Engineer: The target is the phage tail assembly chaperone-like domain-containing protein from Vibrionaceae.
Target sequence: MHAMVWDSVRLKRDSLISATDWTQMPDAPLTPEKKAEFTAYRQALRDIPQTYDNPDDIVWPTKPTI
Starting antibody, heavy-chain and light-chain, each numbered sequentially: VH: QVQLVQSGAEVKKPGSSVKVSCKASGGTVYDGPVSWVRQAPGQGLEWMGWILADDDKTNYAQKFQGRVIITADESSNTAYMELNSLKSEDTAVYYCAKRVYSLIPSKGYSTLTYREIWGQGTMVTVSS VL: DIVLTQTPLSLPVSLGDQASISCRSSQSLVLSNGETLLHWYLQKPGQSPKLLIYKVSNRASGVPDRFSGSGSGTDFTLKISRVEAEDLGVYFCSQSNEDMRYTFGAGTKLELK

This is the structural model for those sequences.
Amino acid sequence: MHAMVWDSVRLKRDSLISATDWTQMPDAPLTPEKKAEFTAYRQALRDIPQTYDNPDDIVWPTKPTI
Amino acid sequence: QVQLVQSGAEVKKPGSSVKVSCKASGGTVYDGPVSWVRQAPGQGLEWMGWILADDDKTNYAQKFQGRVIITADESSNTAYMELNSLKSEDTAVYYCAKRVYSLIPSKGYSTLTYREIWGQGTMVTVSS
Amino acid sequence: DIVLTQTPLSLPVSLGDQASISCRSSQSLVLSNGETLLHWYLQKPGQSPKLLIYKVSNRASGVPDRFSGSGSGTDFTLKISRVEAEDLGVYFCSQSNEDMRYTFGAGTKLELK
């Protein structure tokens, strides 16, 4: 049973997404290309519960470098 | 509520350095840029640079390149701006600023709460 | 590098007037992705600047709808449909460019006649 582990996964995912909210803002200090990389990173994070059945197998997406 | 509280006023001699602090509460200096802007007495606003602390990345205005160092410390939740080789022309109020927002998903992707929080300013006077 | 020129530098008004402030840039502010990062700030006496309008026409949180921004390319305008006492102060336009560097206009002082 992995219910508590999935709660921890969702907390980590939500934290990582929230920490990058600024990258989606119109005046973020990012090139358009870099902004697109963060959009893809955030989508990979949102997809984690759909991508993995077992939380122990999760390979966390790598945050884009700026 | 996010707040930025800056260190107190300073009086400096030409040729010295100043380091102004900007402590966040109710938020973090590590989730997006912290910008530094100054304003000489009776003058307009002048952007100095920003830091993306989580990425250890800085960008400085050309005018200040080589004289300004912007840093951050996660444990104290504080950003710093150090200006070296001070001149009388550096007499100004120095501000830190940060964007704060809550995204509301789905509504045409508009941000419903999108604010910029500024510190109270730090007066730095450079005189002999 | 990009110069923002605001006109007028001083704008005397009566409460209830419409006010209009111009910001002109030395070159187009349209980025390669079609975005235009032109913003407006209000600084009241003794206070830090406050963001009013971002990306030409979007009001920041808590900004009343009597404030509106418009423009494109090099010419931008901030309008206040009915000036209230709390609107008095100095208005700045600002821009950021492809290099993620910022500049400000010199400011427009909105003051009572």
Every structure and binding effect we discuss is computed, not measured. First edit: heavy-chain G32F, in CDR-H1. How does it change binding?

Analyst: It is predicted to erode binding, so the parent sequence stays. Neither version settles into a pose the model trusts, so no contact can explain the drop. Glycine has no side chain and phenylalanine is a large aromatic, so crowding within the loop is possible, but that is a guess.

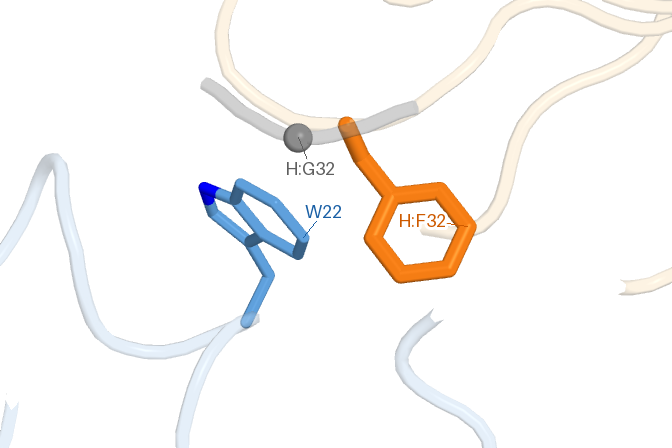
Heavy-chain G32F in close-up near target W22, with the old side chain gray, the new one orange and the target blue. In every panel, a dashed line is a polar contact in that particular model; only those that persist from model to model count as bonds in the text.

Engineer: Next to it in CDR-H1 is heavy-chain D31G. Affinity-enhancing, affinity-reducing or neutral?

Analyst: Neutral, by prediction, and the parent sequence is kept. The pose is still unsettled before and after. Losing both the negative charge and the side chain costs nothing noticeable, which suggests this position isn't demanding.

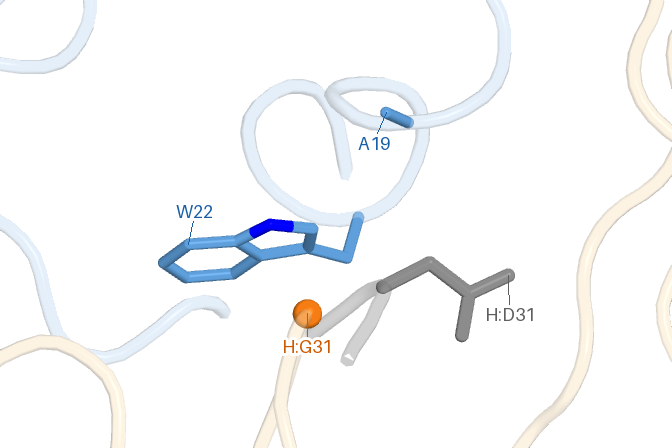
Heavy-chain D31G in close-up, with target residues A19 and W22.

Engineer: Now a paired candidate: heavy-chain L103I in CDR-H3 with light-chain Y102F in CDR-L3. Does it outperform the parent sequence?

Analyst: No, the two are predicted to perform alike, and the parent sequence remains. Both edits are conservative: one greasy side chain for another, and a tyrosine that loses only its hydroxyl. With no reliable pose on either side, the contacts can't say more.

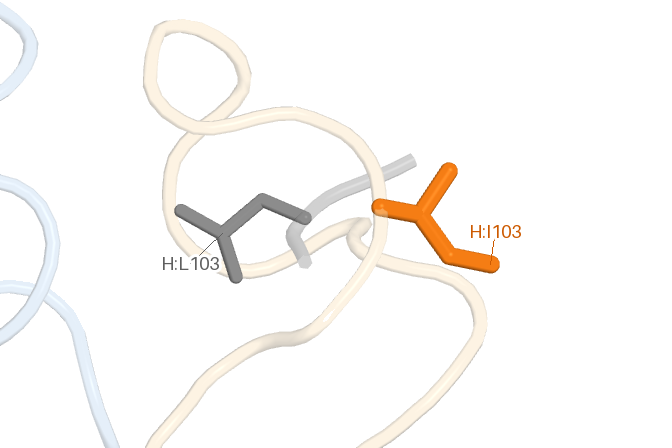
Heavy-chain L103I in close-up, the old binder laid onto the new pose, with no target residue near enough to be drawn.

Engineer: Position 103 again, now as heavy-chain L103W, together with heavy-chain D55Y in CDR-H2. Is the target held more firmly?

Analyst: Yes, much more firmly, the model predicts, and this candidate becomes the parent sequence. A trusted pose now appears. Y55 lies against target K63, T65 and I66, and its side chain hydrogen-bonds to the backbone of P64. W103 rests on target D21 and R42. Tyrosine offers an aromatic face plus a polar hydroxyl, which probably suits this tail better than an acid. The edits came together, though, so neither can claim the gain.

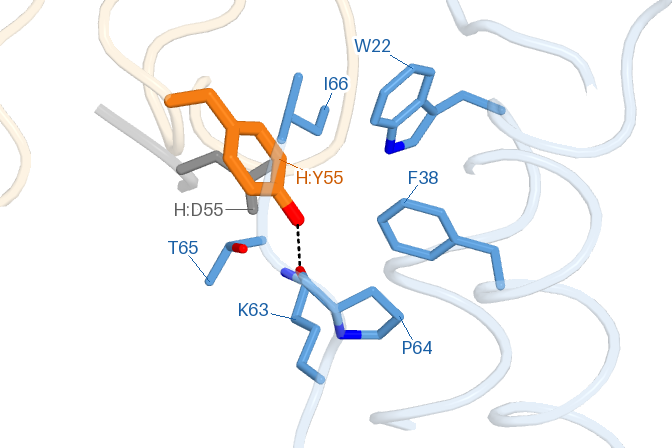
Heavy-chain D55Y in close-up, with target residues W22, F38, K63, P64, T65 and I66.

Engineer: Back to CDR-H1 in the new parent sequence, with heavy-chain D31K. Up, down or flat?

Analyst: Flat, as predicted, so the parent sequence stands. D31 touches target A19, and K31 does too. Light-chain L31 and N33 also pick up contact with target P26, without a visible benefit. Alanine carries no charge, so it plausibly has little preference between aspartate and lysine.

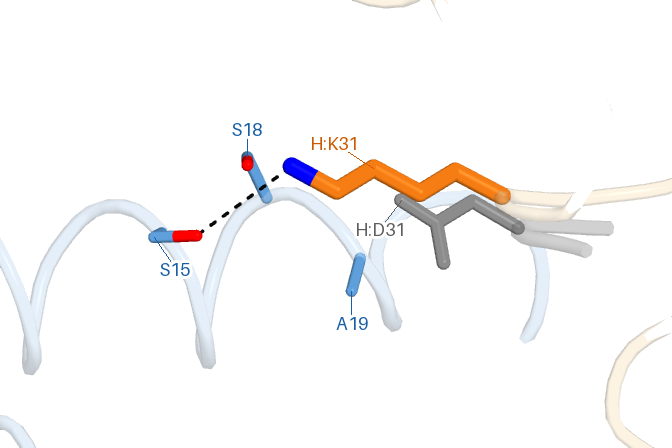
Heavy-chain D31K in close-up, with target residues S15, S18 and A19.

Engineer: Light-chain N33Y, in CDR-L1. Does it reduce binding?

Analyst: Yes, it is predicted to reduce it, and the parent sequence is retained. N33 only brushes target P26. Y33 reaches L30, T31 and P32, with a side-chain hydrogen bond to the backbone of L30, but the whole pose shifts. Heavy-chain K57 and Y114 and light-chain L37 gain contacts, while heavy-chain Y101 leaves D21 and light-chain E35 leaves P26. The larger ring may force a less favorable overall fit, despite its own new contacts.

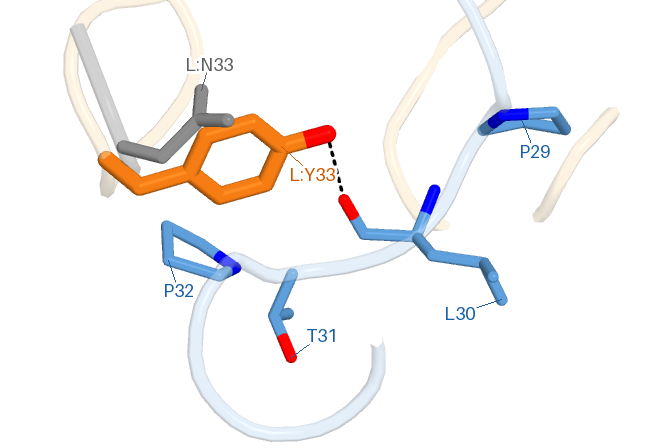
Light-chain N33Y in close-up, the old binder laid onto the new pose, with target residues P29, L30, T31 and P32.

Engineer: Heavy-chain L52V, in CDR-H2. How does that change binding?

Analyst: It erodes binding, according to the model, so the parent sequence holds. L52 sits against target W22. V52 keeps that contact and adds I66, while heavy-chain P33 gains P29. The contact list therefore doesn't explain the loss. One possibility is that the smaller valine covers W22 less well.

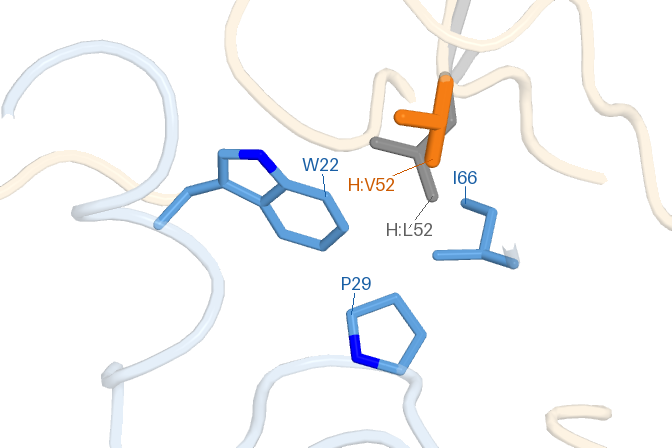
Heavy-chain L52V in close-up, with target residues W22, P29 and I66.

Engineer: The same position as heavy-chain L52A, joined by heavy-chain R99T in CDR-H3. Enhancing, reducing or neutral?

Analyst: Strongly affinity-reducing, by prediction; the parent sequence stays. The parent's L52 contacts W22, and its R99 forms a salt bridge with target D27. The variant has no dependable pose. Alanine is small and threonine uncharged, so both the greasy contact and the charge pairing are probably weakened, but the two effects can't be separated.

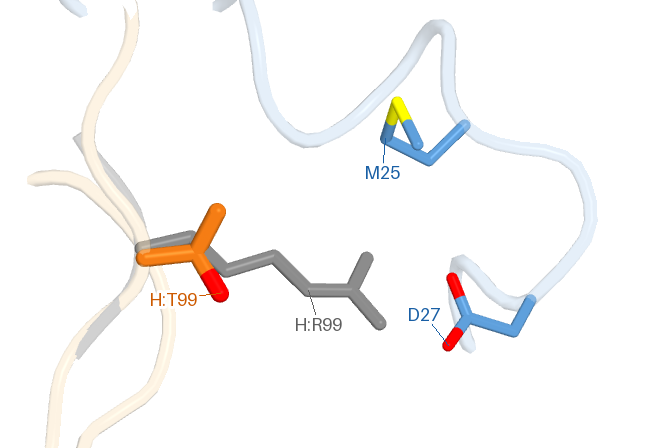
Heavy-chain R99T in close-up, the variant laid onto the earlier design's pose, with target residues M25 and D27.

Engineer: Light-chain E35D, in CDR-L1. Does it outperform the parent sequence?

Analyst: Yes, it is predicted to outperform, and it becomes the new parent sequence. Both acids rest against target P26, so the contacts don't show why. The charge is unchanged and only the length differs; perhaps the shorter side chain simply fits better.

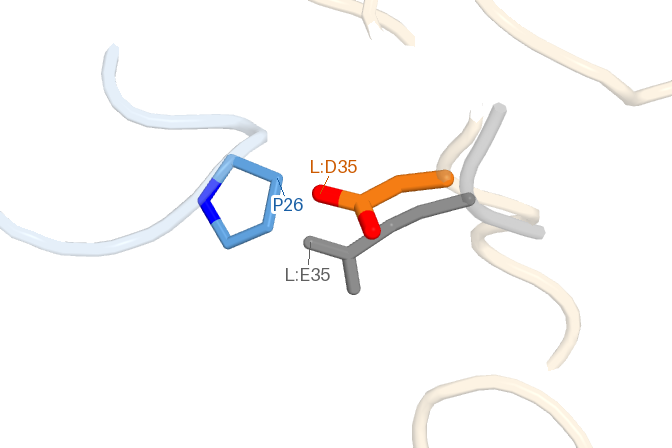
Light-chain E35D in close-up, with target residue P26.

Engineer: Three edits at once: heavy-chain D54W in CDR-H2, with light-chain E98Y and M100N in CDR-L3. Does this candidate bind more firmly?

Analyst: No, far less firmly, the prediction says, and the parent sequence is unchanged. D54 forms a salt bridge with target K63. E98 grazes the stretch from P26 to L30, and M100 grazes D27. The variant yields no trustworthy pose. Tryptophan can't replace the lost negative charge, a likely part of the problem, but the three edits remain entangled.

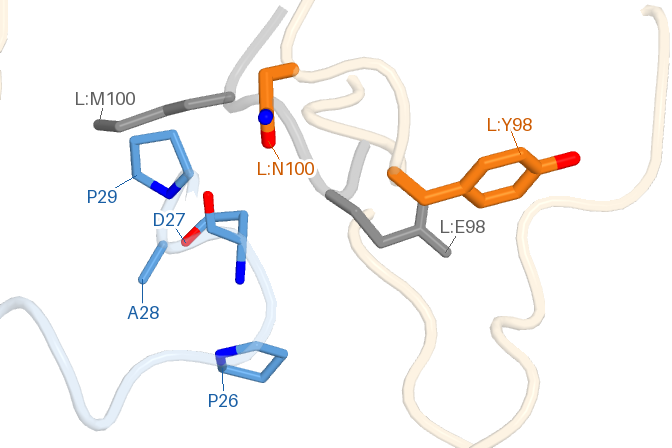
Light-chain E98Y and M100N in close-up, the variant laid onto the earlier design's pose, with target residues P26, D27, A28 and P29.

Engineer: Heavy-chain D54P, with light-chain D35N. Up, down or flat?

Analyst: Well down, by prediction, so the parent sequence carries on. P54 has no lasting contact with the target, and the salt bridge to K63 is gone. N35 still touches P26. Elsewhere, light-chain M100 gains D27, but heavy-chain D31 loses A19 and light-chain S96 loses its hydrogen bond to D27. Removing the charge opposite K63 is a plausible cause, though D35N may contribute.

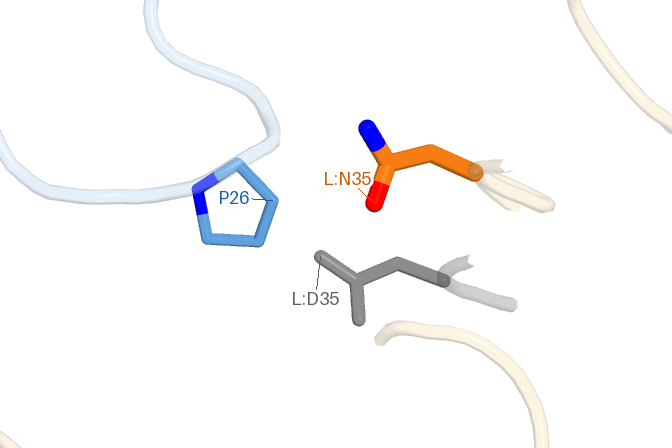
Light-chain D35N in close-up, with target residue P26.

Engineer: Heavy-chain W103M and L112F, both in CDR-H3, plus light-chain D35I. Does this reduce binding?

Analyst: Yes, the model expects a reduction, and the parent sequence stays. W103 makes only slight contact with target D21 and R42, and M103 makes none that lasts. L112 touches D21 and M25; F112 keeps only D21. I35 remains on P26, and light-chain M100 gains D27. The thinner heavy-chain contact may matter, but no single edit can be blamed.

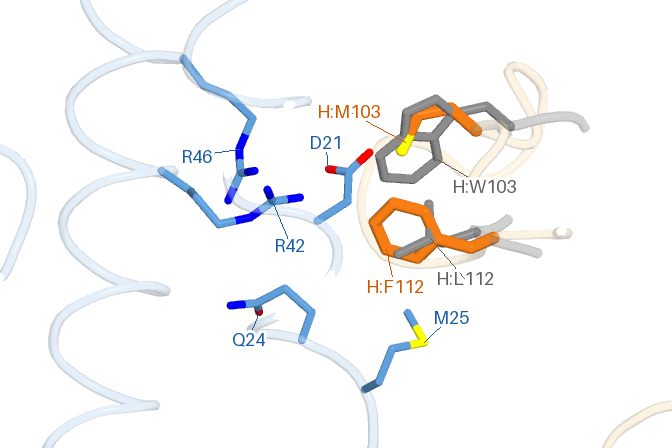
Heavy-chain L112F and W103M in close-up, with target residues D21, Q24, M25, R42 and R46.

Engineer: Heavy-chain S102F and K107G in CDR-H3, with light-chain D99N in CDR-L3. How does the trio change binding?

Analyst: It boosts binding, by prediction, and becomes the parent sequence. Neither heavy-chain position holds a lasting target contact before or after. D99 skims target D27 and P29, whereas N99 sits firmly on P29, and light-chain M100 gains D27. Dropping a negative charge close to D27 could ease repulsion, but the trio's gain can't be assigned to one edit.

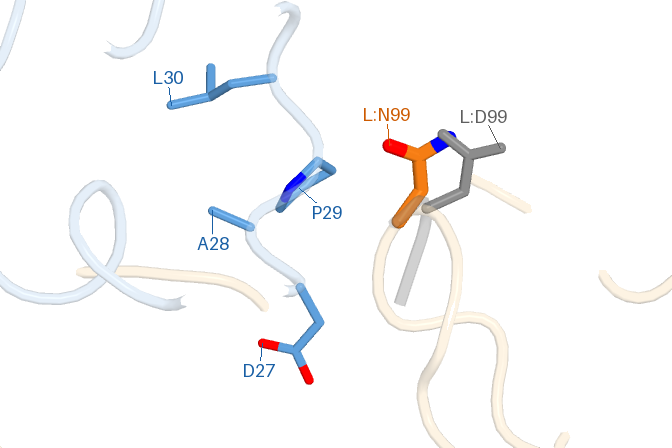
Light-chain D99N in close-up, with target residues D27, A28, P29 and L30.

Engineer: Heavy-chain R99V with light-chain N33V. Enhancing, reducing or neutral?

Analyst: Strongly affinity-reducing, as predicted; the parent sequence stays. R99's salt bridge with D27 disappears, and V99 finds no stable contact. V33 grazes P26 just as N33 does. Light-chain M100 gains P29 while heavy-chain P33 loses it. An uncharged valine can't pair with D27, the likeliest reason, though N33V isn't ruled out.

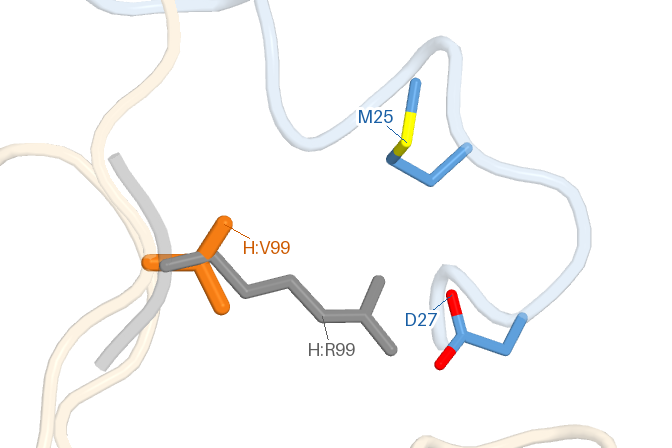
Heavy-chain R99V in close-up, with target residues M25 and D27.

Engineer: Heavy-chain R99W with light-chain N99S. Does it outperform the parent sequence?

Analyst: No, it is predicted to underperform badly, and the parent sequence is kept. W99 does touch target M25, P26 and D27, but without the salt bridge. S99 loses P29. The pose moves: heavy-chain L52 and Y114 and light-chain N33 gain contacts, while light-chain D35, L37 and M100 lose theirs. Aromatic bulk apparently doesn't make up for the missing positive charge, although N99S may share the blame.

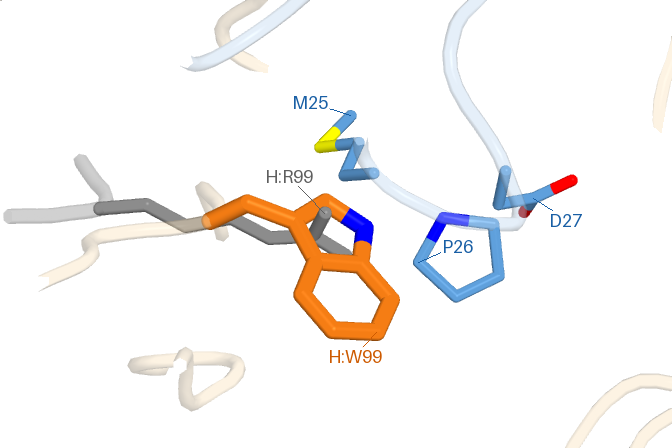
Heavy-chain R99W in close-up, with target residues M25, P26 and D27.

Engineer: Heavy-chain D31T with heavy-chain L52P. Is the target held more firmly?

Analyst: No, much less firmly, by prediction, so the parent sequence is unchanged. T31 only grazes A19 and W22, and P52 only grazes W22, where D31 and L52 had fuller contact. Light-chain M100 also loses its contacts with D27, including a backbone-to-backbone hydrogen bond. Weaker greasy contact with W22 is a reasonable suspect, but the edits weren't separated.

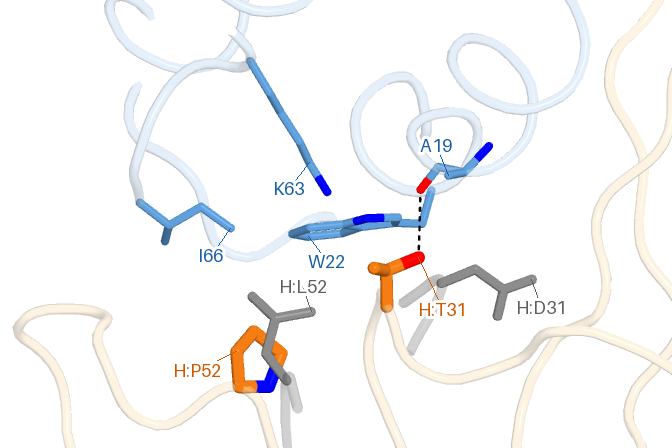
Heavy-chain L52P and D31T in close-up, with target residues A19, W22, K63 and I66.

Engineer: Which design is best overall?

Analyst: The candidate with heavy-chain S102F and K107G and light-chain D99N, which also carries heavy-chain D55Y and L103W and light-chain E35D. It is predicted to bind far better than the start.
Best design: VH: QVQLVQSGAEVKKPGSSVKVSCKASGGTVYDGPVSWVRQAPGQGLEWMGWILADYDKTNYAQKFQGRVIITADESSNTAYMELNSLKSEDTAVYYCAKRVYFWIPSGGYSTLTYREIWGQGTMVTVSS VL: DIVLTQTPLSLPVSLGDQASISCRSSQSLVLSNGDTLLHWYLQKPGQSPKLLIYKVSNRASGVPDRFSGSGSGTDFTLKISRVEAEDLGVYFCSQSNENMRYTFGAGTKLELK

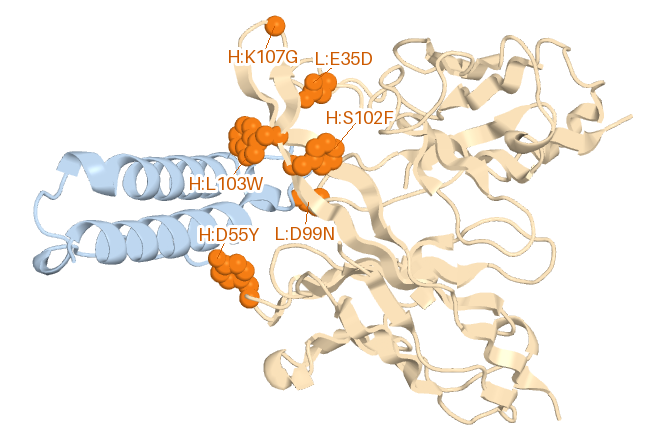
The whole final complex, target pale blue and binder pale orange, with the side chains that differ from the start as orange spheres.

Engineer: So what does this target want from a binder?

Analyst: The predictions favor opposite charges at two places: an arginine at heavy-chain 99 facing D27, and an aspartate at heavy-chain 54 facing K63. Every uncharged replacement tried at either position fared far worse, though always alongside other edits.

Between them, the target favors greasy and aromatic side chains. Heavy-chain L52 covers W22; valine alone was worse, and alanine and proline came in candidates that were far worse. Heavy-chain Y55 spans W22, F38 and the tail at T65 and I66, while bonding to the backbone of P64. Its arrival coincided with the largest gain, shared with W103. Heavy-chain Y101 and L112 cover D21 and M25.

On the light-chain, a short acid at 35 is favored against P26, and N99 against P29 looks helpful but unproven. Avoid tyrosine at light-chain 33. Heavy-chain 31 tolerates glycine or lysine, so it is a poor place to seek gains.